# Side-chain chemistry at the interface between a minibinder and FlbT

The target is FlbT, a flagellar biosynthesis repressor from Rhodospirillales. Its site is largely helical, with flanking loops, and mixes hydrophobic patches with charged side chains.

Target sequence: MALKIKLKPHEKAIINGAVIQNGPRATEFIVKNFAQILREPEVMQQEDATTPAKRTYFAAQLMLLDPDNAEAYKARFQSLLDDLAQALTNKEMLGKLTAAAGAVAQDNYYQALRQIRDVIDYEQVLLEHPPVDADRTPPPGEAD

The binder has 72 residues and initially meets the site with the first and third of its three helices.

Starting sequence: MNEELKKQIEEFVKSEKDYQKFKKRFDEFLKKGLSLKEFKREFNKIAKNDKQARAMFIIFVERYKKKKKKKQ

Predicted complex (target, then binder):
């Protein structure tokens, strides 16, 4: 199960709890065995976990970042994922939720995050086409 | 565990209480059988300044629309 990792100059990653930082030039390497990996750009901040899909991502991220409490985060993750599955009707996205749950069951948190990323992207499409009352009205004066 | 991660975990746990309160309110509105227009109006009153509630509203409106359509 090989995973190619690309890092920009000075970019950080977490590998099995260790924080590594790349040097001054871009590099890539292959992780030949299973490892819990998260690159710095893939880290979600709590303040950004504002949607059901983003909260699900954040819960899965905590399993990777705080593994001593992973069982509590798994329970939270499953509850949030169930809420998403009840809300979403897109079969492709429902399949990604199922895949994410399967990945968490195998302690493959990085793969779960990848599946949930796709659901987040879909969620953003829904947010760009909101129901009429979504309170996304631009401030007065931005109309041109 | 570093202090920044601990703080983010604490904030996530705090925000979970608000999430559950909103979810409960959403379920109450579903039980009332409101029209889609009434549902949107009532939901916006309680989600006005709550980013989580607003995002949840947007995602769950699709389920509400389909439930109304399937009643045919």
């Amino acid at each position: 199960m090989a995973l190619k990792i690309k890092l920009k100059p000075h970019e950080k990653a977490i590998i099995n709890g260790a924080v590594i930082q790349n040097g001054p030039r871009a590099t890539e390497f292959i992780v030949k065995n299973f490892a819990q990996i998260l690159r710095e750009p893939e880290v979600m901040q709590q303040e950004d976990a504002t949607t059901p899909a983003k909260r699900t991502y954040f819960a899965a991220q905590l399993m990777l970042l705080d593994p001593d409490n992973a069982e509590a985060y798994k329970a939270r993750f499953q509850s949030l994922l169930d809420d998403l599955a009840q809300a979403l009707t897109n079969k492709e996205m429902l399949g990604k939720l199922t895949a994410a749950a399967g990945a968490v069951a195998q302690d493959n948190y990085y793969q779960a995050l990848r599946q949930i990323r796709d659901v987040i992207d879909y969620e953003q499409v829904l947010l760009e086409h909101p129901p009429v009352d979504a309170d996304r009205t631009p401030p007065p004066g931005e109309a041109d | 565990m570093n202090e920044e991660l601990k703080k983010q975990i604490e904030e996530f746990v705090k925000s979970e209480k608000d999430y559950q309160k909103f979810k409960k309110r959403f379920d109450e509105f579903l039980k009332k059988g409101l029209s889609l227009k009434e549902f949107k109006r009532e939901f916006n009153k309680i989600a006005k300044n709550d980013k989580q509630a607003r995002a949840m509203f947007i995602i769950f409106v699709e389920r509400y629309k389909k439930k109304k359509k399937k009643k045919q």

All structures and binding effects described here are computed, and only experiment could confirm them. Each variant is compared with its parent, the best design up to that point.

## The groove at target P52 and the helix 1 face

Q8S+A55G+I59W, in short, is predicted to bind much better than the starting design. In helix 3, I59 rests against target P52, E123 and L126. The larger W59 contacts target P52, L84, A87, L88, V119 and E123, and hydrogen-bonds to E123. An indole plausibly suits this groove because it offers both a broad hydrophobic surface and a hydrogen-bond donor. S8 gives up hydrogen bonds to target Q45 and Q46, and G55 loosens its contact with target T51. Tryptophan is thus the probable, though not isolated, source of the gain. All three substitutions are carried forward.

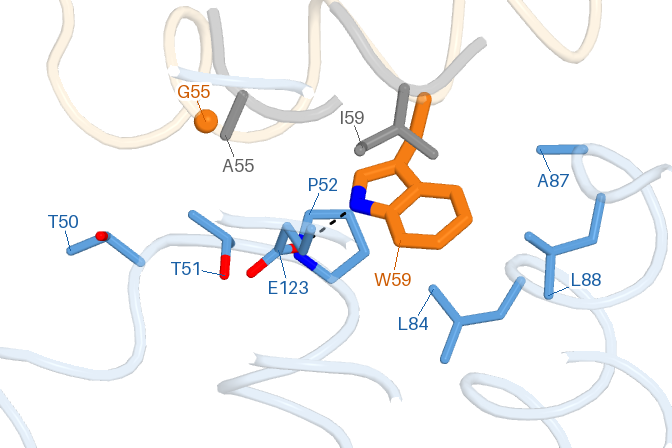
I59W and A55G near target T51, P52, L84 and E123, with old side chains gray, new ones orange and target residues blue. The close-ups each come from a single predicted structure, whose polar contacts are dashed; the text goes by what most predictions agree on, which may be fewer bonds.

E16D+W59I is likely a large setback. D16 preserves the salt bridges to target R55 and R76, whereas I59 retains only target P52 among the tryptophan's partners. The vacated groove is the more plausible cause.

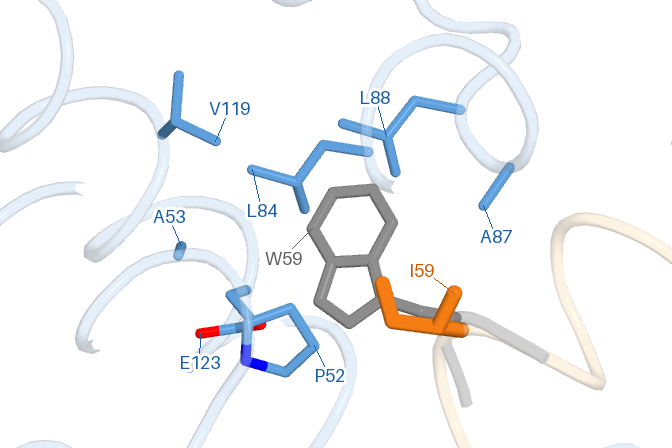
W59I beside target P52, L84, L88, V119 and E123.

The I9A+K23I+K37D variant is expected to bind far less tightly than its parent. A9 still touches target L62 but no longer reaches target D66, and I23 cannot form the lysine's salt bridge with target D83. Position 37 has no stable contact in either form, which points to the losses on helix 1.

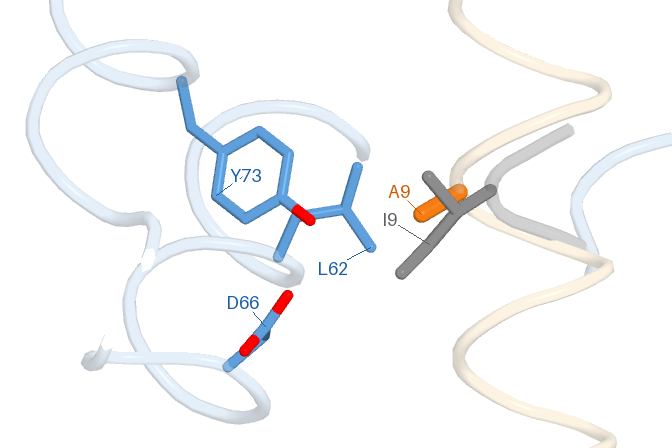
I9A beside target L62, D66 and Y73.

For S15Y+Q52W+M56V, the prediction is much weaker binding. Y15 lies against target R55 but forfeits the serine's hydrogen bond to it. W52 makes fuller contact with target T50, and V56 touches target P52 as methionine does. The lost hydrogen bond or the added bulk may be responsible.

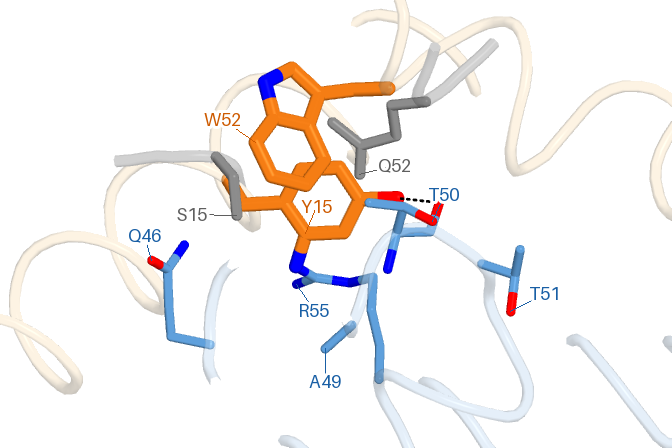
Q52W and S15Y near target Q46, T50 and R55.

## Helix 3 and the surface around target L126

K23M+K37R+I58F is likely a substantial step backward. M23 stays against target D83 without the charge needed for a salt bridge, and R37 has no lasting contact. I58 touches both L126 and L127 of the target, while F58 keeps only L126, suggesting that a flat ring fits these leucines less well.

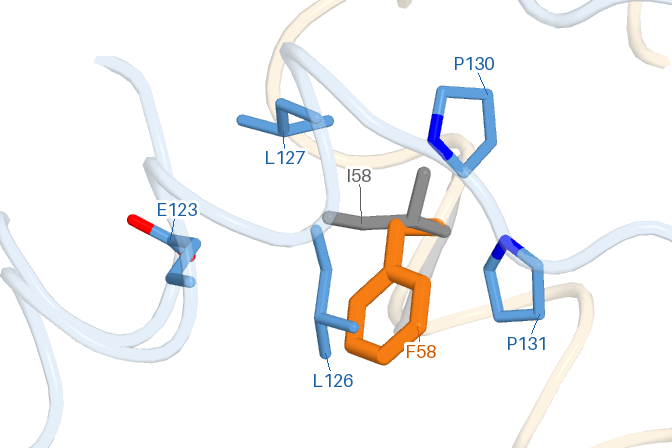
I58F beside target L126, L127 and P131.

W59I+K66Y is predicted to hold the target far more loosely than the parent does. I59 loses target L84, L88 and V119, along with the hydrogen bond to E123. Y66 remains against target T89 but lacks the lysine's hydrogen bonds to the backbone of target A85 and L88. Binder R63 also loses its hydrogen bond to target Q86.

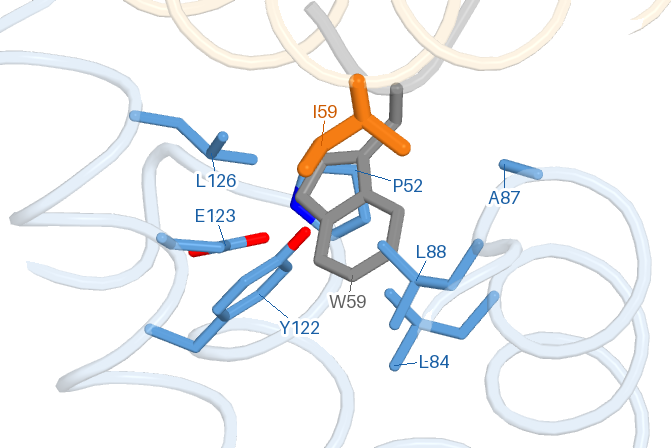
W59I among target P52, L84, A87, L88 and E123.

The expectation for E4Y+I58Y is much poorer binding. No reliable binding mode emerges, so the new contacts are unknown. In the parent, E4 has no stable partner while I58 sits on the target's leucine pair, making position 58 the stronger suspect.

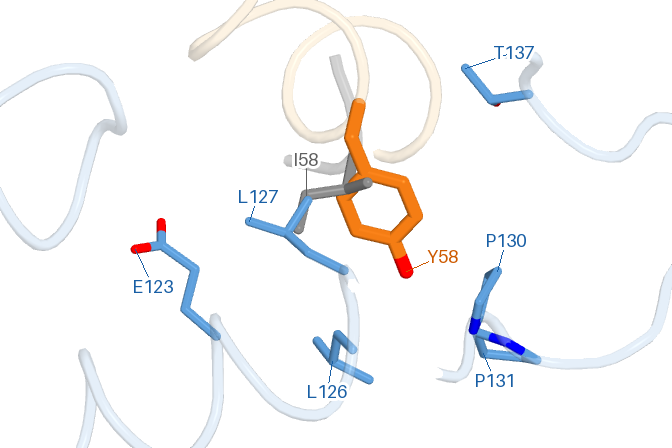
I58Y with target L126, L127, P130 and P131.

K40E+E62L is likely an improvement. L62 keeps the glutamate's contact with target A87 and adds target L126, a nonpolar setting that should suit leucine better than a carboxylate. On helix 2, E40 only grazes target V132, but binder L36 and V61 now settle against that valine, and binder K65 hydrogen-bonds to the backbone of target P131. The contributions cannot be separated, and both substitutions enter the parent.

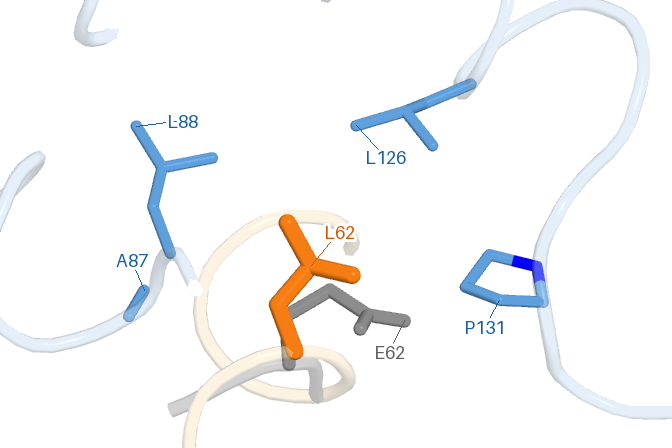
E62L beside target A87, L88, L126 and P131.

## The flanking loops and polar contacts

The K51R+I58R+K65R variant is expected to bind much less tightly than this new parent. R51 gains a salt bridge to target D48 and a hydrogen bond to the backbone of target E47. However, R58 loses target L126 and P130, R65 loses the hydrogen bond to target P131, and the packing around target V132 recedes. Placing a charge on the hydrophobic patch may cost more than the new polar contacts return.

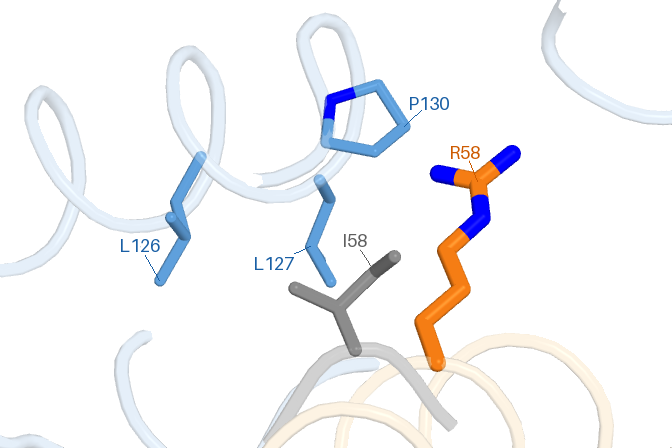
I58R beside target L126, L127 and P130.

E16G+Q52K+K66Y, in brief, is predicted to bind far worse, and it cannot be placed on the target with confidence. In the parent, E16 forms a salt bridge and Q52 a hydrogen bond with target R55, while K66 bonds to the backbone of target A85, Q86 and L88. Glycine removes the acid and may destabilize helix 1, K52 could repel the arginine, and tyrosine is a poor substitute for an ammonium group.

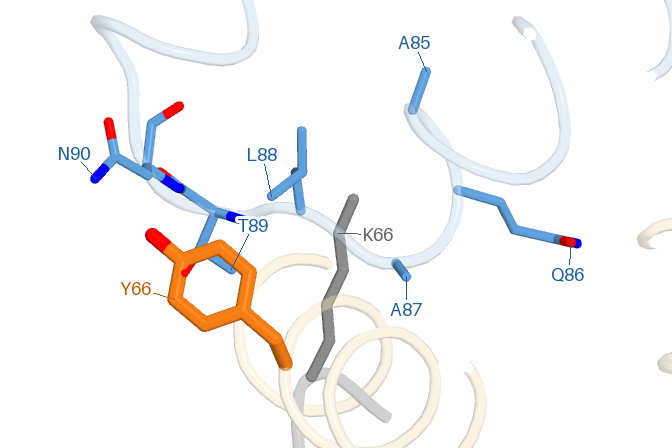
K66Y near target A85, Q86, L88 and T89, with the variant superimposed on the parent's pose.

Y19F+M56N+I58V is likely a major setback. Y19 contacts target R55 and L80 and hydrogen-bonds to target D83, and F19 sustains none of these interactions. N56 trades packing against target P52 for a hydrogen bond to target R55, while binder S15 loses its own bond to that arginine. V58 still touches target L126 and L127, so the disruption appears to center on helix 1.

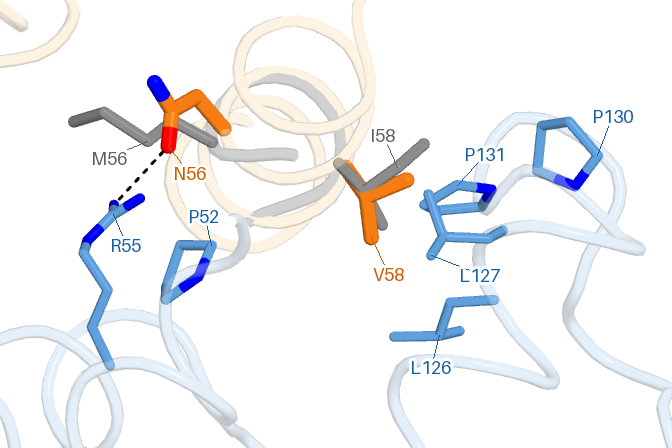
I58V and M56N with target P52, R55, L126 and L127.

E40I+Q52Y+F60Y is predicted to bind more tightly than its parent. I40 turns a glancing contact with target V132 into hydrophobic packing, a plausible source of the gain. Y52 lies against target T50 instead of bonding to target R55, and position 60 has no stable contact before or after. Target D83 loses its hydrogen bond to binder Y19 but gains a salt bridge with binder R63. No single substitution can be credited, and all three are retained.

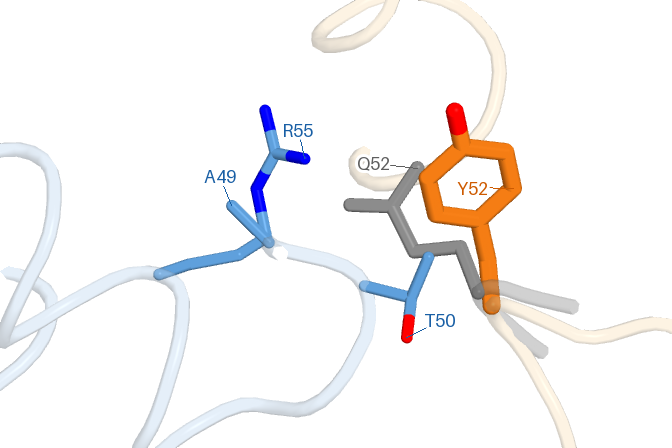
Q52Y beside target A49, T50 and R55.

## The hydrophobic contacts of helices 1 and 3

For S35K+R41F+W59Q, much weaker binding is predicted, with no dependable placement on the target. Neither S35 nor R41 has a stable target partner in the parent. Glutamine can donate a hydrogen bond but lacks the indole's broad surface, so the loss probably arises in the groove.

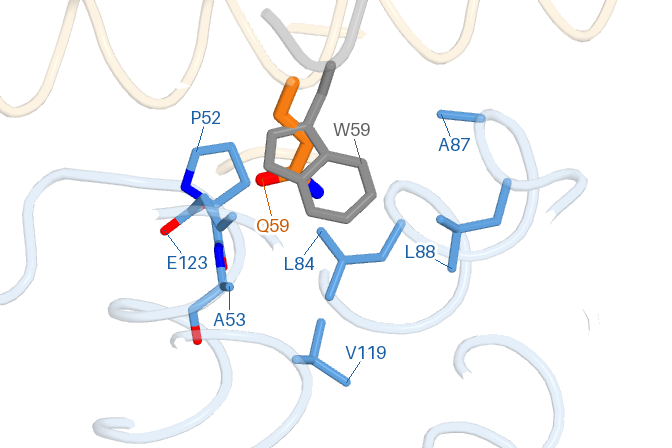
W59Q near target P52, L84, L88 and E123, with the variant superimposed on the parent's pose.

F12Y+K23N+L62I is likely a large step down. Y12 keeps target R55 and F58, adding contact with target L62 and backbone hydrogen bonding with R55. N23 loses the salt bridge to target D83, and binder I62 exchanges target L126 for P131. These losses may outweigh the tyrosine's new contacts, although its hydroxyl could carry a cost too.

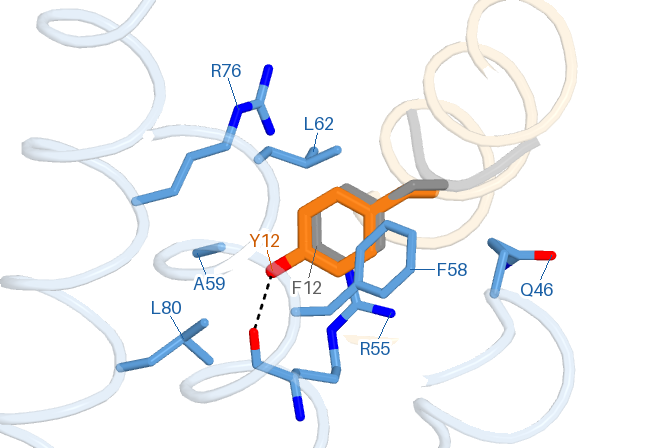
F12Y among target R55, F58, A59 and L62.

The K51H+I58S+K66V variant is expected to bind far less tightly, and its position on the target is uncertain. In the parent, K51 touches target T50, I58 spans target L126, L127, P130 and P131, and K66 bonds to the target backbone. Serine offers little hydrophobic surface and a valine side chain cannot hydrogen-bond, so either could explain the result.

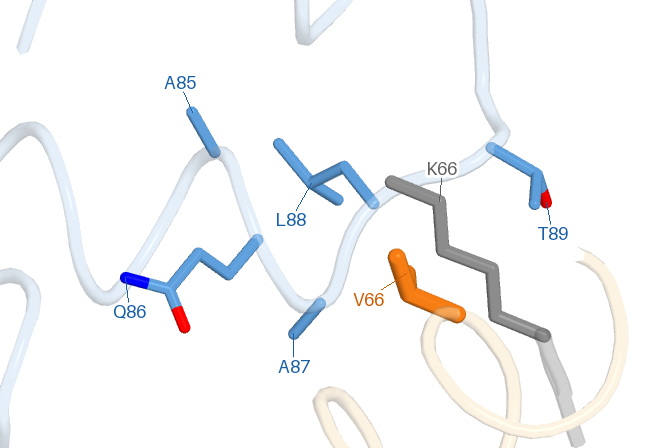
K66V near target A85, Q86, L88 and T89, with the variant superimposed on the parent's pose.

The outlook for K51S+W59I+K66Y is much poorer predicted binding, again without a reliable model of the complex. It repeats the unfavorable W59I+K66Y pair, presumably weakening the groove and backbone contacts, and shortens the side chain that touches target T50. The separate effect of K51S is unknown.

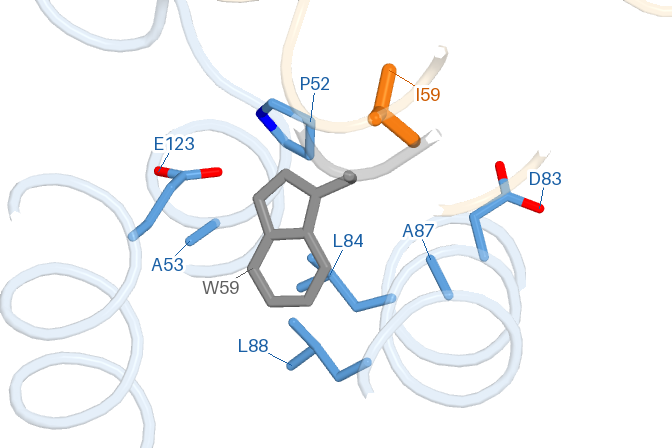
W59I with target P52, L84, A87, L88 and E123.

## The interface as a whole

The best design carries Q8S+K40I+Q52Y+A55G+I59W+F60Y+E62L and is predicted to bind far better than the start, with a confidently modelled interface.

Final sequence: MNEELKKSIEEFVKSEKDYQKFKKRFDEFLKKGLSLKEFIREFNKIAKNDKYARGMFIWYVLRYKKKKKKKQ

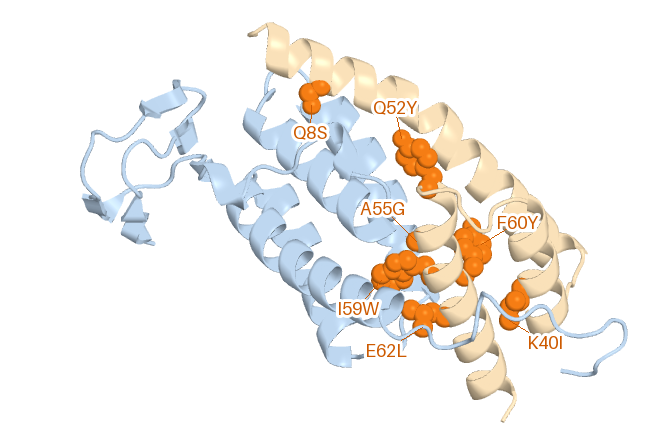
The final complex, with the target pale blue, the binder pale orange and side chains that differ from the start as orange spheres.

The predictions favor a hydrophobic face built around binder W59, which fills the groove at target P52, L84 and L88 and hydrogen-bonds to target E123. Aliphatic side chains extend this face, with binder I58 on target L126 and L127, binder L62 on target A87 and L126, and binder I40 on target V132. On helix 1, I9, F12 and Y19 cover target L62, F58 and L80, respectively.

Around these contacts, the predictions favor complementary polar groups: binder S15 and an acid at position 16 facing target R55, binder K23 and R63 facing target D83, and binder K66 donating hydrogen bonds to the target backbone near A85. They disfavor shrinking W59, neutralizing K23, replacing K66, or putting an aromatic, charged or small polar residue at binder position 58. Because every variant combines substitutions, these preferences are inferences, firmest where the same loss recurs in different combinations.